# Variants of a helical minibinder against a protein-tyrosine phosphatase

The target was a protein-tyrosine phosphatase, an enzyme that removes phosphate from tyrosine residues. The sequence used may represent one domain of the protein.

Target sequence: MIKSILVVCIGNICRSPMAAALFAKQLPGLHCRSAGIGALIGQPAAPYSIELMKQCDIDISDHRAQQLQSWLCDSSDLILVMDIEQKQHIEKQYPTTRGKLFRLGQFSQFDVFDPYKRPRDEFESCLRLIEQGVADWVKRIDSVN

The site spanned several helices, including the C-terminal one, together with a strand and nearby loops. The starting binder was a 73-residue protein with three helices.

Starting sequence: DIAKRVARDFRILANFFSKLFEKGFSKKEKEEIKALLKEPADGYLEFYDEEGLDTSELKKIADELLKKADEAL

The two are predicted to dock like this:
Amino acid sequence: MIKSILVVCIGNICRSPMAAALFAKQLPGLHCRSAGIGALIGQPAAPYSIELMKQCDIDISDHRAQQLQSWLCDSSDLILVMDIEQKQHIEKQYPTTRGKLFRLGQFSQFDVFDPYKRPRDEFESCLRLIEQGVADWVKRIDSVN
Amino acid sequence: DIAKRVARDFRILANFFSKLFEKGFSKKEKEEIKALLKEPADGYLEFYDEEGLDTSELKKIADELLKKADEAL
């Protein structure tokens, strides 16, 4: 049974905080966390990410960016990343993740681009991709848990 | 112990995917799930070989999972 999910992006302020919050809302029995490969450690989620999550009735204002570390990888049943490049990077640095590391967009065959320092409409487009990836995984996890 | 942790992790995912094959997903969806499994299974076995670790438990888990995938298709 999958009991924990770790969602990873680069900075841990734009993408993975939104994805982890959506997982936590839709799978309230799972432990959902996020981290960054090059985290902006201690920073809150991006203002647009906070605003967009608030529109989904989710408050992520307490999020603080954390660096991806081996203990996070080891304590997570499933690790989800934004794109192929992140997948390859993490597999090289944390080889024990190779069997539990997938793209968020795995089932629909897409990457989630980085909206960092881009206008709100790019954050909105990024969120639509994240919502699709979360829905794909939730459908499958919910069906068997 | 790394070997024990990896085998536990793979067993969790193998059980998850095995149950997905038993659900009413389409043949296309089941083929996608099977394709999803091949790379992680091969990757963990390669890792164990590179580290000089006993691969017998991982091979058993991977073989059982791939057999279930083939039976579902």
């Amino acid at each position: 049974m999958i009991k924990s999910i770790l969602v990873v992006c680069i900075g841990n302020i734009c993408r993975s905080p939104m994805a982890a919050a959506l997982f936590a809302k839709q799978l309230p029995g799972l432990h959902c966390r996020s981290a960054g490969i090059g985290a902006l450690i201690g920073q809150p989620a991006a203002p647009y990410s906070i605003e967009l999550m608030k529109q989904c009735d989710i408050d992520i204002s307490d999020h603080r960016a954390q660096q991806l570390q081996s203990w996070l990888c080891d304590s997570s049943d499933l690790i989800l990343v934004m794109d192929i490049e992140q997948k390859q990077h993490i597999e090289k640095q944390y080889p024990t993740t190779r069997g539990k590391l997938f793209r968020l967009g795995q089932f629909s065959q897409f990457d989630v681009f980085d909206p960092y320092k881009r206008p709100r409409d790019e954050f909105e487009s990024c969120l639509r991709l994240i919502e699709q990836g979360v829905a794909d995984w939730v459908k499958r996890i919910d069906s068997v848990n | 112990d790394i070997a024990k942790r990896v085998a536990r992790d793979f067993r969790i995912l193998a059980n998850f995917f095995s149950k997905l094959f038993e659900k009413g997903f389409s043949k296309k969806e089941k083929e996608e799930i099977k394709a999803l499994l091949k790379e992680p299974a091969d990757g963990y076995l390669e890792f164990y070989d590179e580290e000089g670790l006993d691969t017998s438990e991982l091979k058993k888990i991977a073989d059982e999972l791939l057999k279930k995938a083939d039976e579902a298709l």

All structures were computed rather than measured, and every effect on binding was judged from a prediction of the interface. Each mutant was made from the best design so far, called the incumbent, and compared with it.

## 1. T55K

Binder T55, in helix 3, had no stable contact with the target. With lysine in its place, the mutant ranked about level with the starting design, which remained the incumbent. K55 made no lasting contact either, and elsewhere the salt bridge from binder E29 to target K139 disappeared without an evident cost.

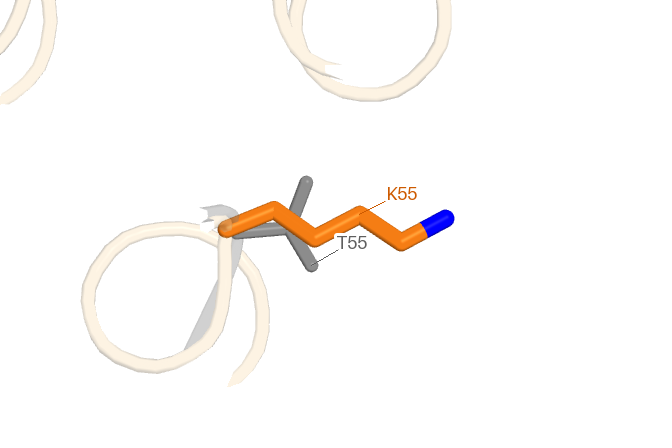
Binder edit T55K, with no target residue near enough to draw; close-ups show the old side chain in gray, the new one in orange and target residues in blue. These views use one predicted model apiece and draw its polar contacts as dashes; the description keeps to bonds found in a majority of the models.

## 2. L20Q

In helix 1, binder L20 rested against R140 and V144 of the target's C-terminal helix. Changing it to glutamine weakened the modelled interaction, and the edit was dropped. Q20 still met R140 but no longer reached V144, while binder F25 gained contact with target S143. A polar amide was probably a poorer partner than leucine for the nonpolar valine.

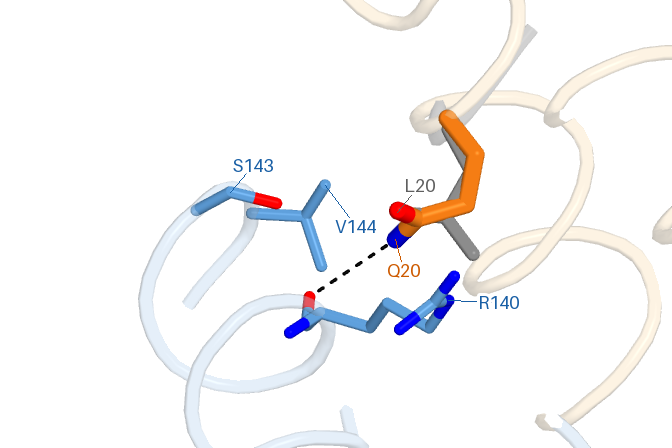
Binder edit L20Q beside target R140, S143 and V144.

## 3. Y44Q

Glutamine replaced binder Y44, a helix 2 residue that lay against target T96, R98 and G99 and hydrogen-bonded to the backbone of T96 and G99. The ranking hardly moved, so tyrosine stayed. Q44 preserved the bond to T96 and the packing against R98 and G99, suggesting that a neutral polar side chain could do much of the ring's work.

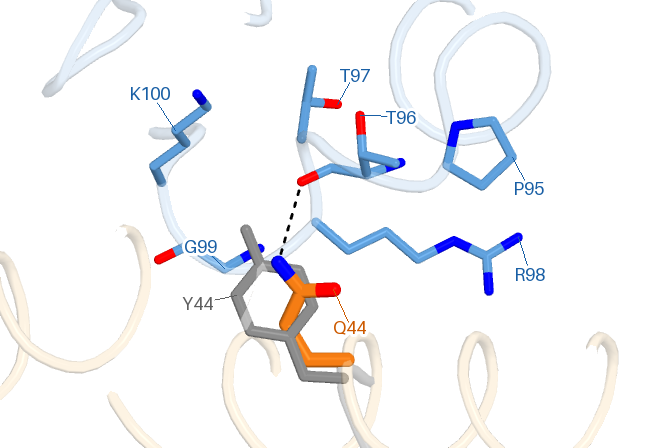
Binder edit Y44Q with the target segment from P95 to K100.

## 4. Y44E

Binder Y44, with its packing and backbone bonds around target T96 and G99, was next changed to glutamate. This mutant ranked worse and was set aside. E44 retained only G99, through a backbone hydrogen bond and packing. Because the similarly sized glutamine had been tolerated, the likely problem was the charge, which is costly to shield from water without a compensating salt bridge.

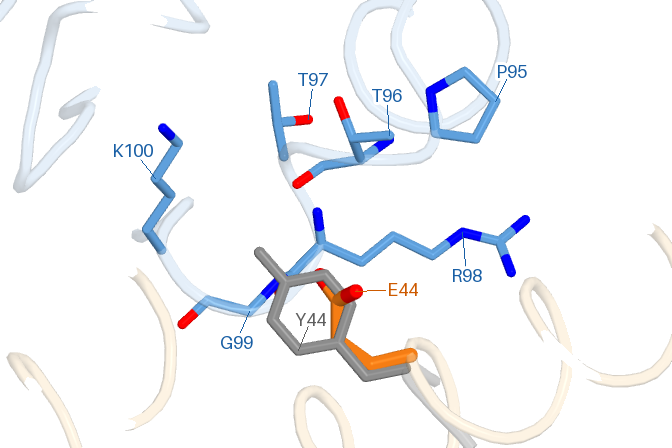
Binder edit Y44E near target T96, R98 and G99.

## 5. I12H

Histidine was substituted for binder I12, which contacted target I2 and D77 from helix 1. The modelled interaction became weaker, and the incumbent stood. H12 kept D77 and both touched target M1 and bonded to its backbone, but it lost target I2. The new hydrogen bond apparently did not repay the loss of nonpolar contact between the two isoleucines.

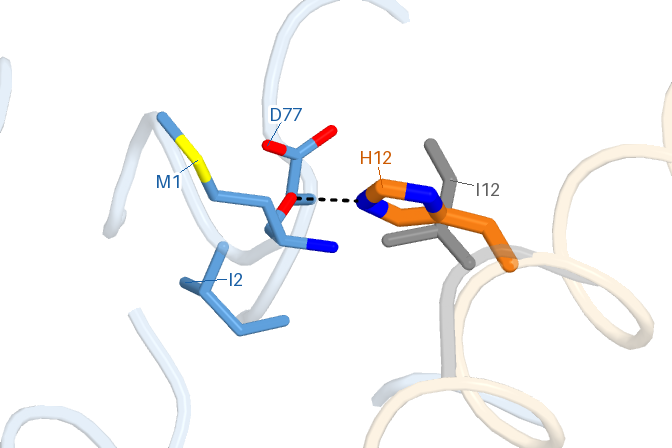
Binder edit I12H with target M1, I2 and D77.

## 6. Y44W

This edit put tryptophan in place of binder Y44, the residue lying across target T96, R98 and G99. Predicted binding was essentially unchanged, and the edit was not carried forward. W44 leaned on R98 and G99 but lost T96 and both backbone hydrogen bonds. In this background, the broader ring may have made up for the missing polar contacts.

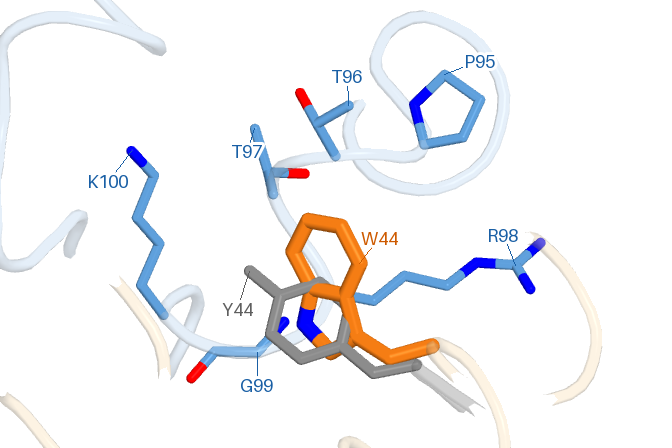
Binder edit Y44W alongside target residues P95 to K100.

## 7. Y44K

Lysine was then placed at binder position 44, where tyrosine had bonded to the backbone of target T96 and G99. The mutant ranked far worse and was discarded. It could not be positioned reliably on the target, so no new contacts could be assigned. One possible explanation was repulsion between the added positive charge and the nearby target R98 and K100.

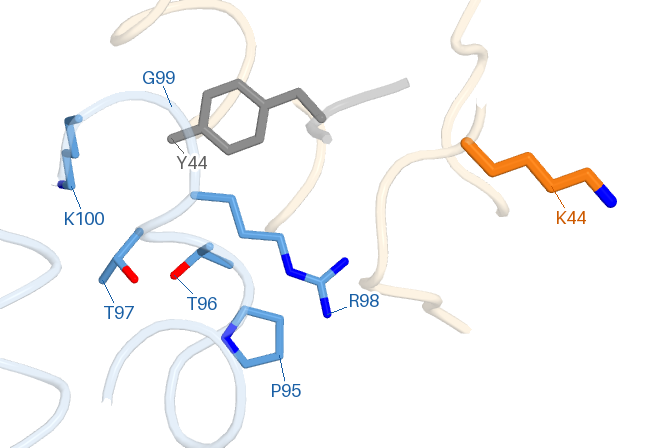
Binder edit Y44K laid onto the incumbent's pose, with target residues P95 to K100.

## 8. V6T

Binder V6, in helix 1, touched target T96 and was changed to threonine. A weaker modelled interaction followed, so valine was retained. T6 only grazed T96, the salt bridge from binder E39 to target K87 was lost, and binder P40 parted from target F102. Exchanging a methyl group for a hydroxyl may have loosened the local packing enough to shift helix 2 as well.

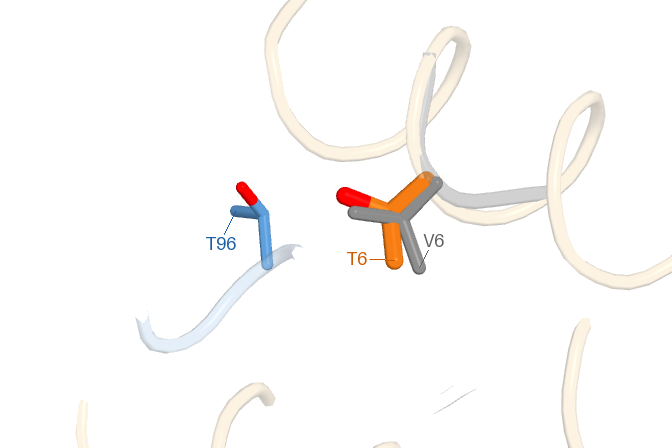
Binder edit V6T next to target T96.

## 9. K19F

Phenylalanine replaced binder K19, which lay against target V144 from helix 1. The mutant ranked below the incumbent and was not kept. F19 still touched V144, but binder K23 no longer did. The rigid ring gained no new partner and may have crowded K23 away from the valine.

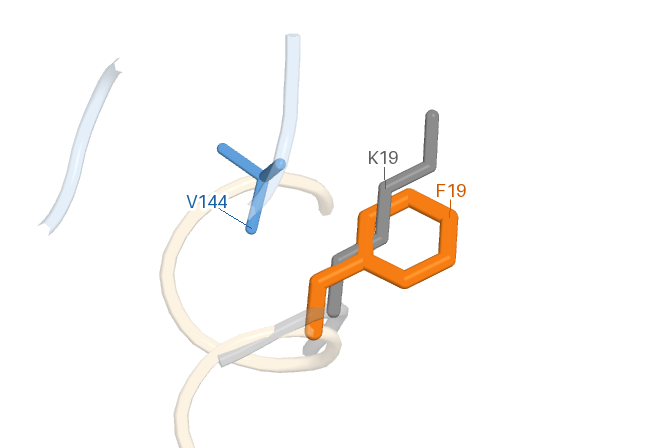
Binder edit K19F next to target V144.

## 10. F47L

Binder F47, in helix 2, sat against target P95 and T96 and was changed to leucine. The modelled interaction grew stronger, and this mutant became the incumbent. L47 held both contacts, and elsewhere binder F25 gained target S143. Since the local partners were the same, the contacts did not clearly explain the gain, although the smaller side chain may have let the binder settle more comfortably.

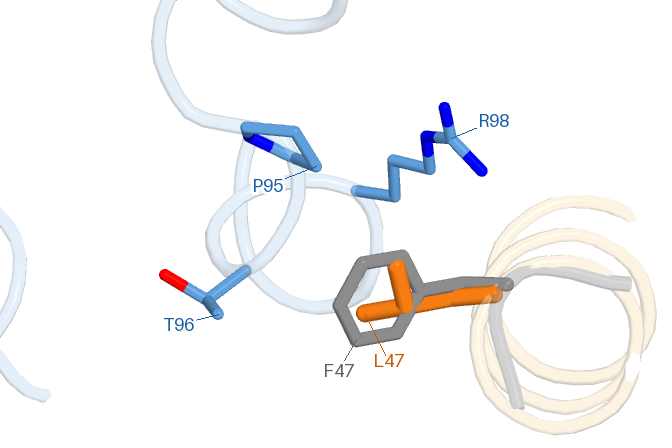
Binder edit F47L with target P95, T96 and R98.

## 11. R5K

On the incumbent, now carrying L47, lysine replaced binder R5, which touched target D74 from helix 1 and formed a salt bridge with it. The two designs ranked about equally, and arginine stayed. K5 reproduced both interactions, suggesting that the positive charge mattered more than the group that carried it.

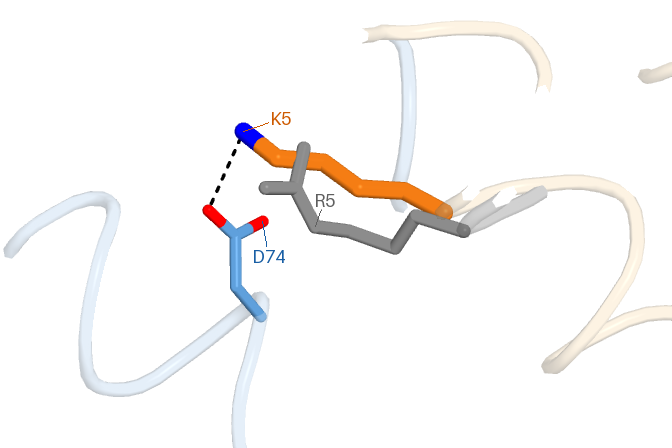
Binder edit R5K beside target D74.

## 12. Y44H

In the incumbent, binder Y44 still covered target T96, R98 and G99, with a backbone hydrogen bond only to T96. Histidine made no appreciable difference to the modelled interaction and was not adopted. H44 gave up those contacts for a bond to the backbone of R98.

Elsewhere, binder F17 and P40 gained target F107 and R98, respectively. Binder F25 lost target K139 and S143, and binder E29 lost its salt bridge to K139. These changes seemed to balance, consistent with some tolerance for neutral polar residues at position 44.

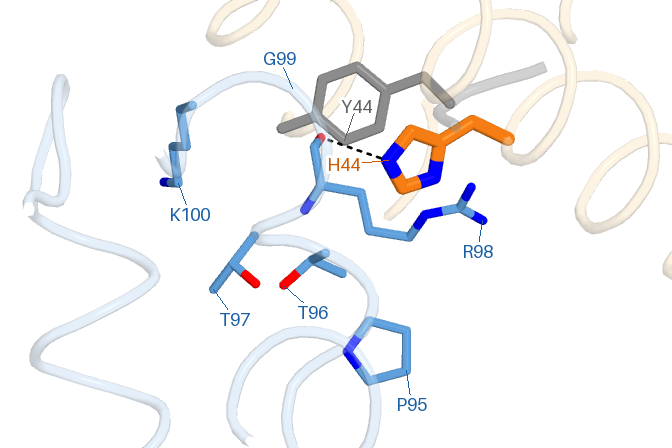
Binder edit Y44H near target T96, R98 and G99.

## 13. F17I

Binder F17 reached from helix 1 to F102 on the target's strand. An isoleucine there left the ranking much as it was, and the incumbent was retained. I17 had no persistent target contact, while binder E32 formed a salt bridge with target R140. Either the aromatic contact contributed little or the new charge pair offset its loss.

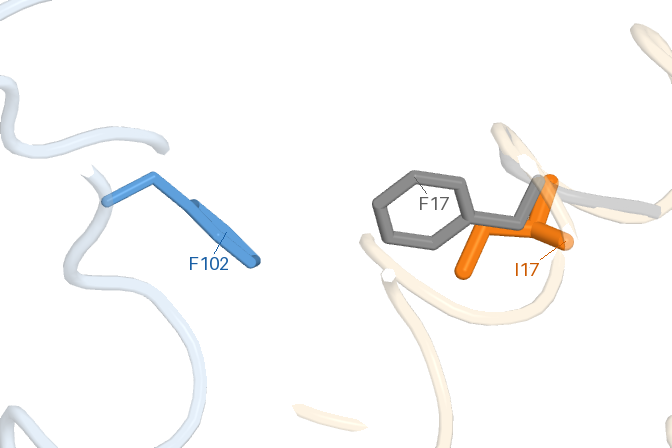
Binder edit F17I with target F102.

## 14. Y44W

Tryptophan again replaced binder Y44 at its contact with target T96, R98 and G99, now in the presence of binder L47. This time the mutant ranked worse, and tyrosine remained. As before, W44 touched R98 and G99 but lost T96 and made no backbone hydrogen bond. The contacts did not explain the different outcome, though position 47 lay about one helical turn away and may have affected how the large ring fitted.

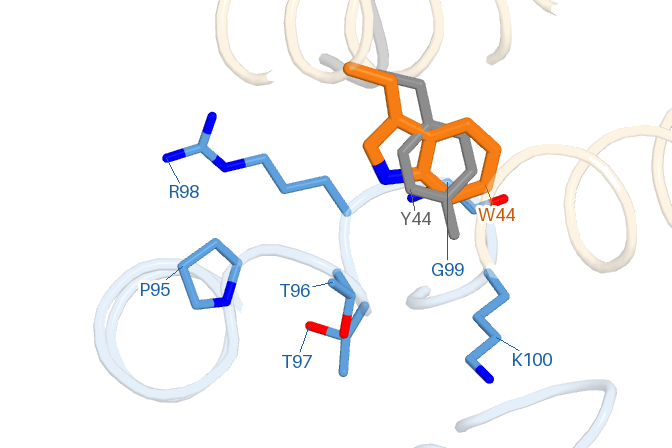
Binder edit Y44W with the target segment from P95 to K100.

## 15. F25Y

Binder F25, in the loop after helix 1, nestled against target K139, R140 and S143. Converting it to tyrosine made the modelled interaction weaker, and the edit was dropped. Y25 merely brushed those residues, and binder E29 lost a salt bridge with target R140. The added hydroxyl probably lacked room or a polar partner, displacing the ring from the target helix.

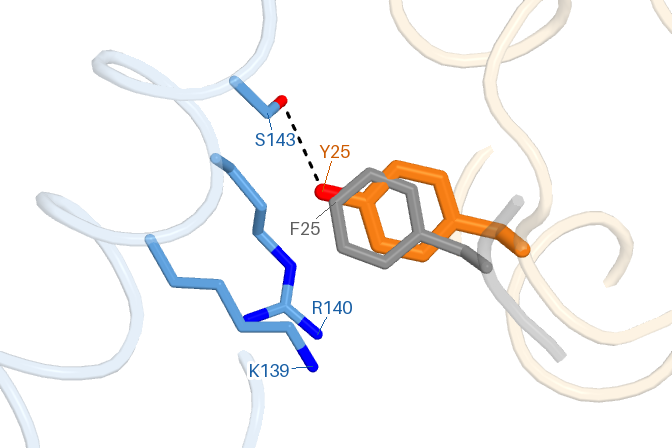
Binder edit F25Y beside target K139, R140 and S143.

## 16. T55K

Binder T55, still without a stable target contact in helix 3, was again changed to lysine. The mutant ranked far better and became the incumbent, carrying both F47L and T55K. K55 also made no lasting contact, so the contacts offered no explanation for the large gain. The same edit had been neutral in mutant 1, which differed only at position 47. An indirect effect that depended on L47 was possible, as was variability in the prediction.

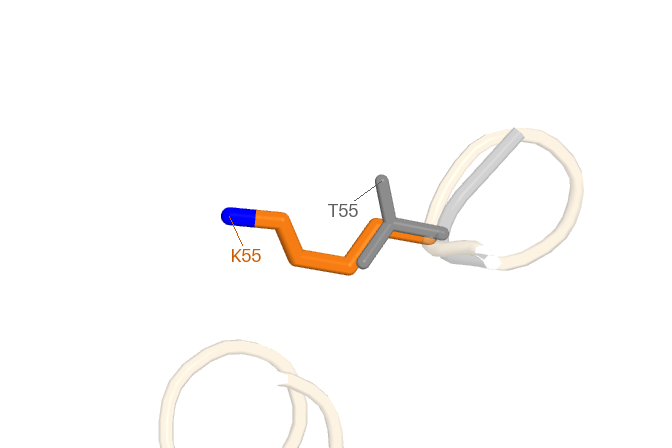
Binder edit T55K, with no target residue close enough to be shown.

## 17. P40S

Serine replaced binder P40, which lay within helix 2 against target G99 and F102. The modelled interaction strengthened, and the edit was kept. S40 lost F102 but stayed against G99 and hydrogen-bonded to its backbone. That bond, and the removal of a proline that can distort a helix, were plausible reasons for the gain.

Contacts also shifted elsewhere. Binder I2 and R5 took over target T96 from binder V6, and binder E32 formed a salt bridge with target R140. Binder F17 left target F102, and binder K23 stopped packing against target S143.

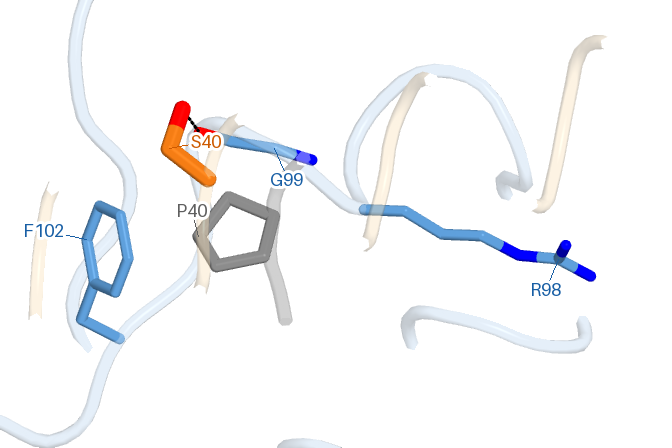
Binder edit P40S with target R98, G99 and F102.

## The final design

The best design overall was mutant 17, which combined P40S, F47L and T55K. It ranked far better than the starting design, and its interface was predicted with confidence.

Final sequence: DIAKRVARDFRILANFFSKLFEKGFSKKEKEEIKALLKESADGYLELYDEEGLDKSELKKIADELLKKADEAL

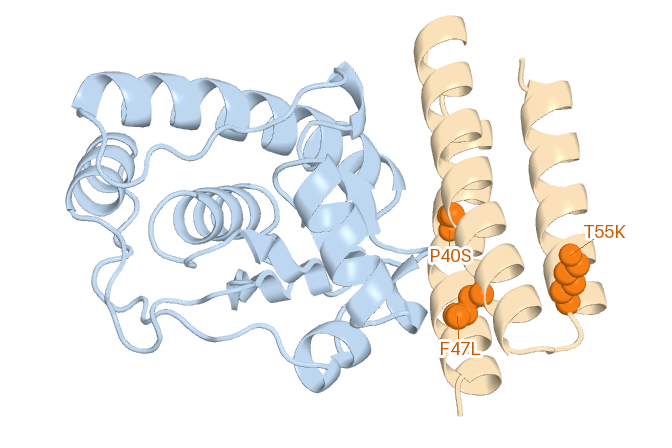
The whole final complex, with the target in pale blue, the binder in pale orange and the side chains that differ from the start as orange spheres.

## What the predictions favored

Around the target's C-terminal helix and N-terminal loop, the predictions favored nonpolar binder side chains. Binder I12 and F16 met target I2, F16 and L20 covered target R140 and V144, and F25 lay against target K139, R140 and S143. Binder L36 extended this surface to target F102, F107 and W137, although neither it nor F16 was varied. The more polar replacements at binder positions 12, 20 and 25 all ranked worse, as did threonine at position 6 and phenylalanine in place of K19.

Along target P95 to G99, the preference was for uncharged side chains: a small hydrogen-bonding serine at binder position 40, leucine over phenylalanine at 47, and tyrosine at 44, where glutamine and histidine did about as well. Either charge at position 44 was disfavored, lysine especially, and tryptophan was tolerated with F47 but not with L47.

Charged binder residues in the final model paired with opposite charges on the target: D9 with K100, E29 with K139, E32 with R140, E39 with K87 and E50 with R98. None of these pairs was tested directly, while arginine and lysine served about equally at binder position 5 near target D74. Away from the interface, the predictions favored lysine at binder position 55, but only in the design that already carried L47.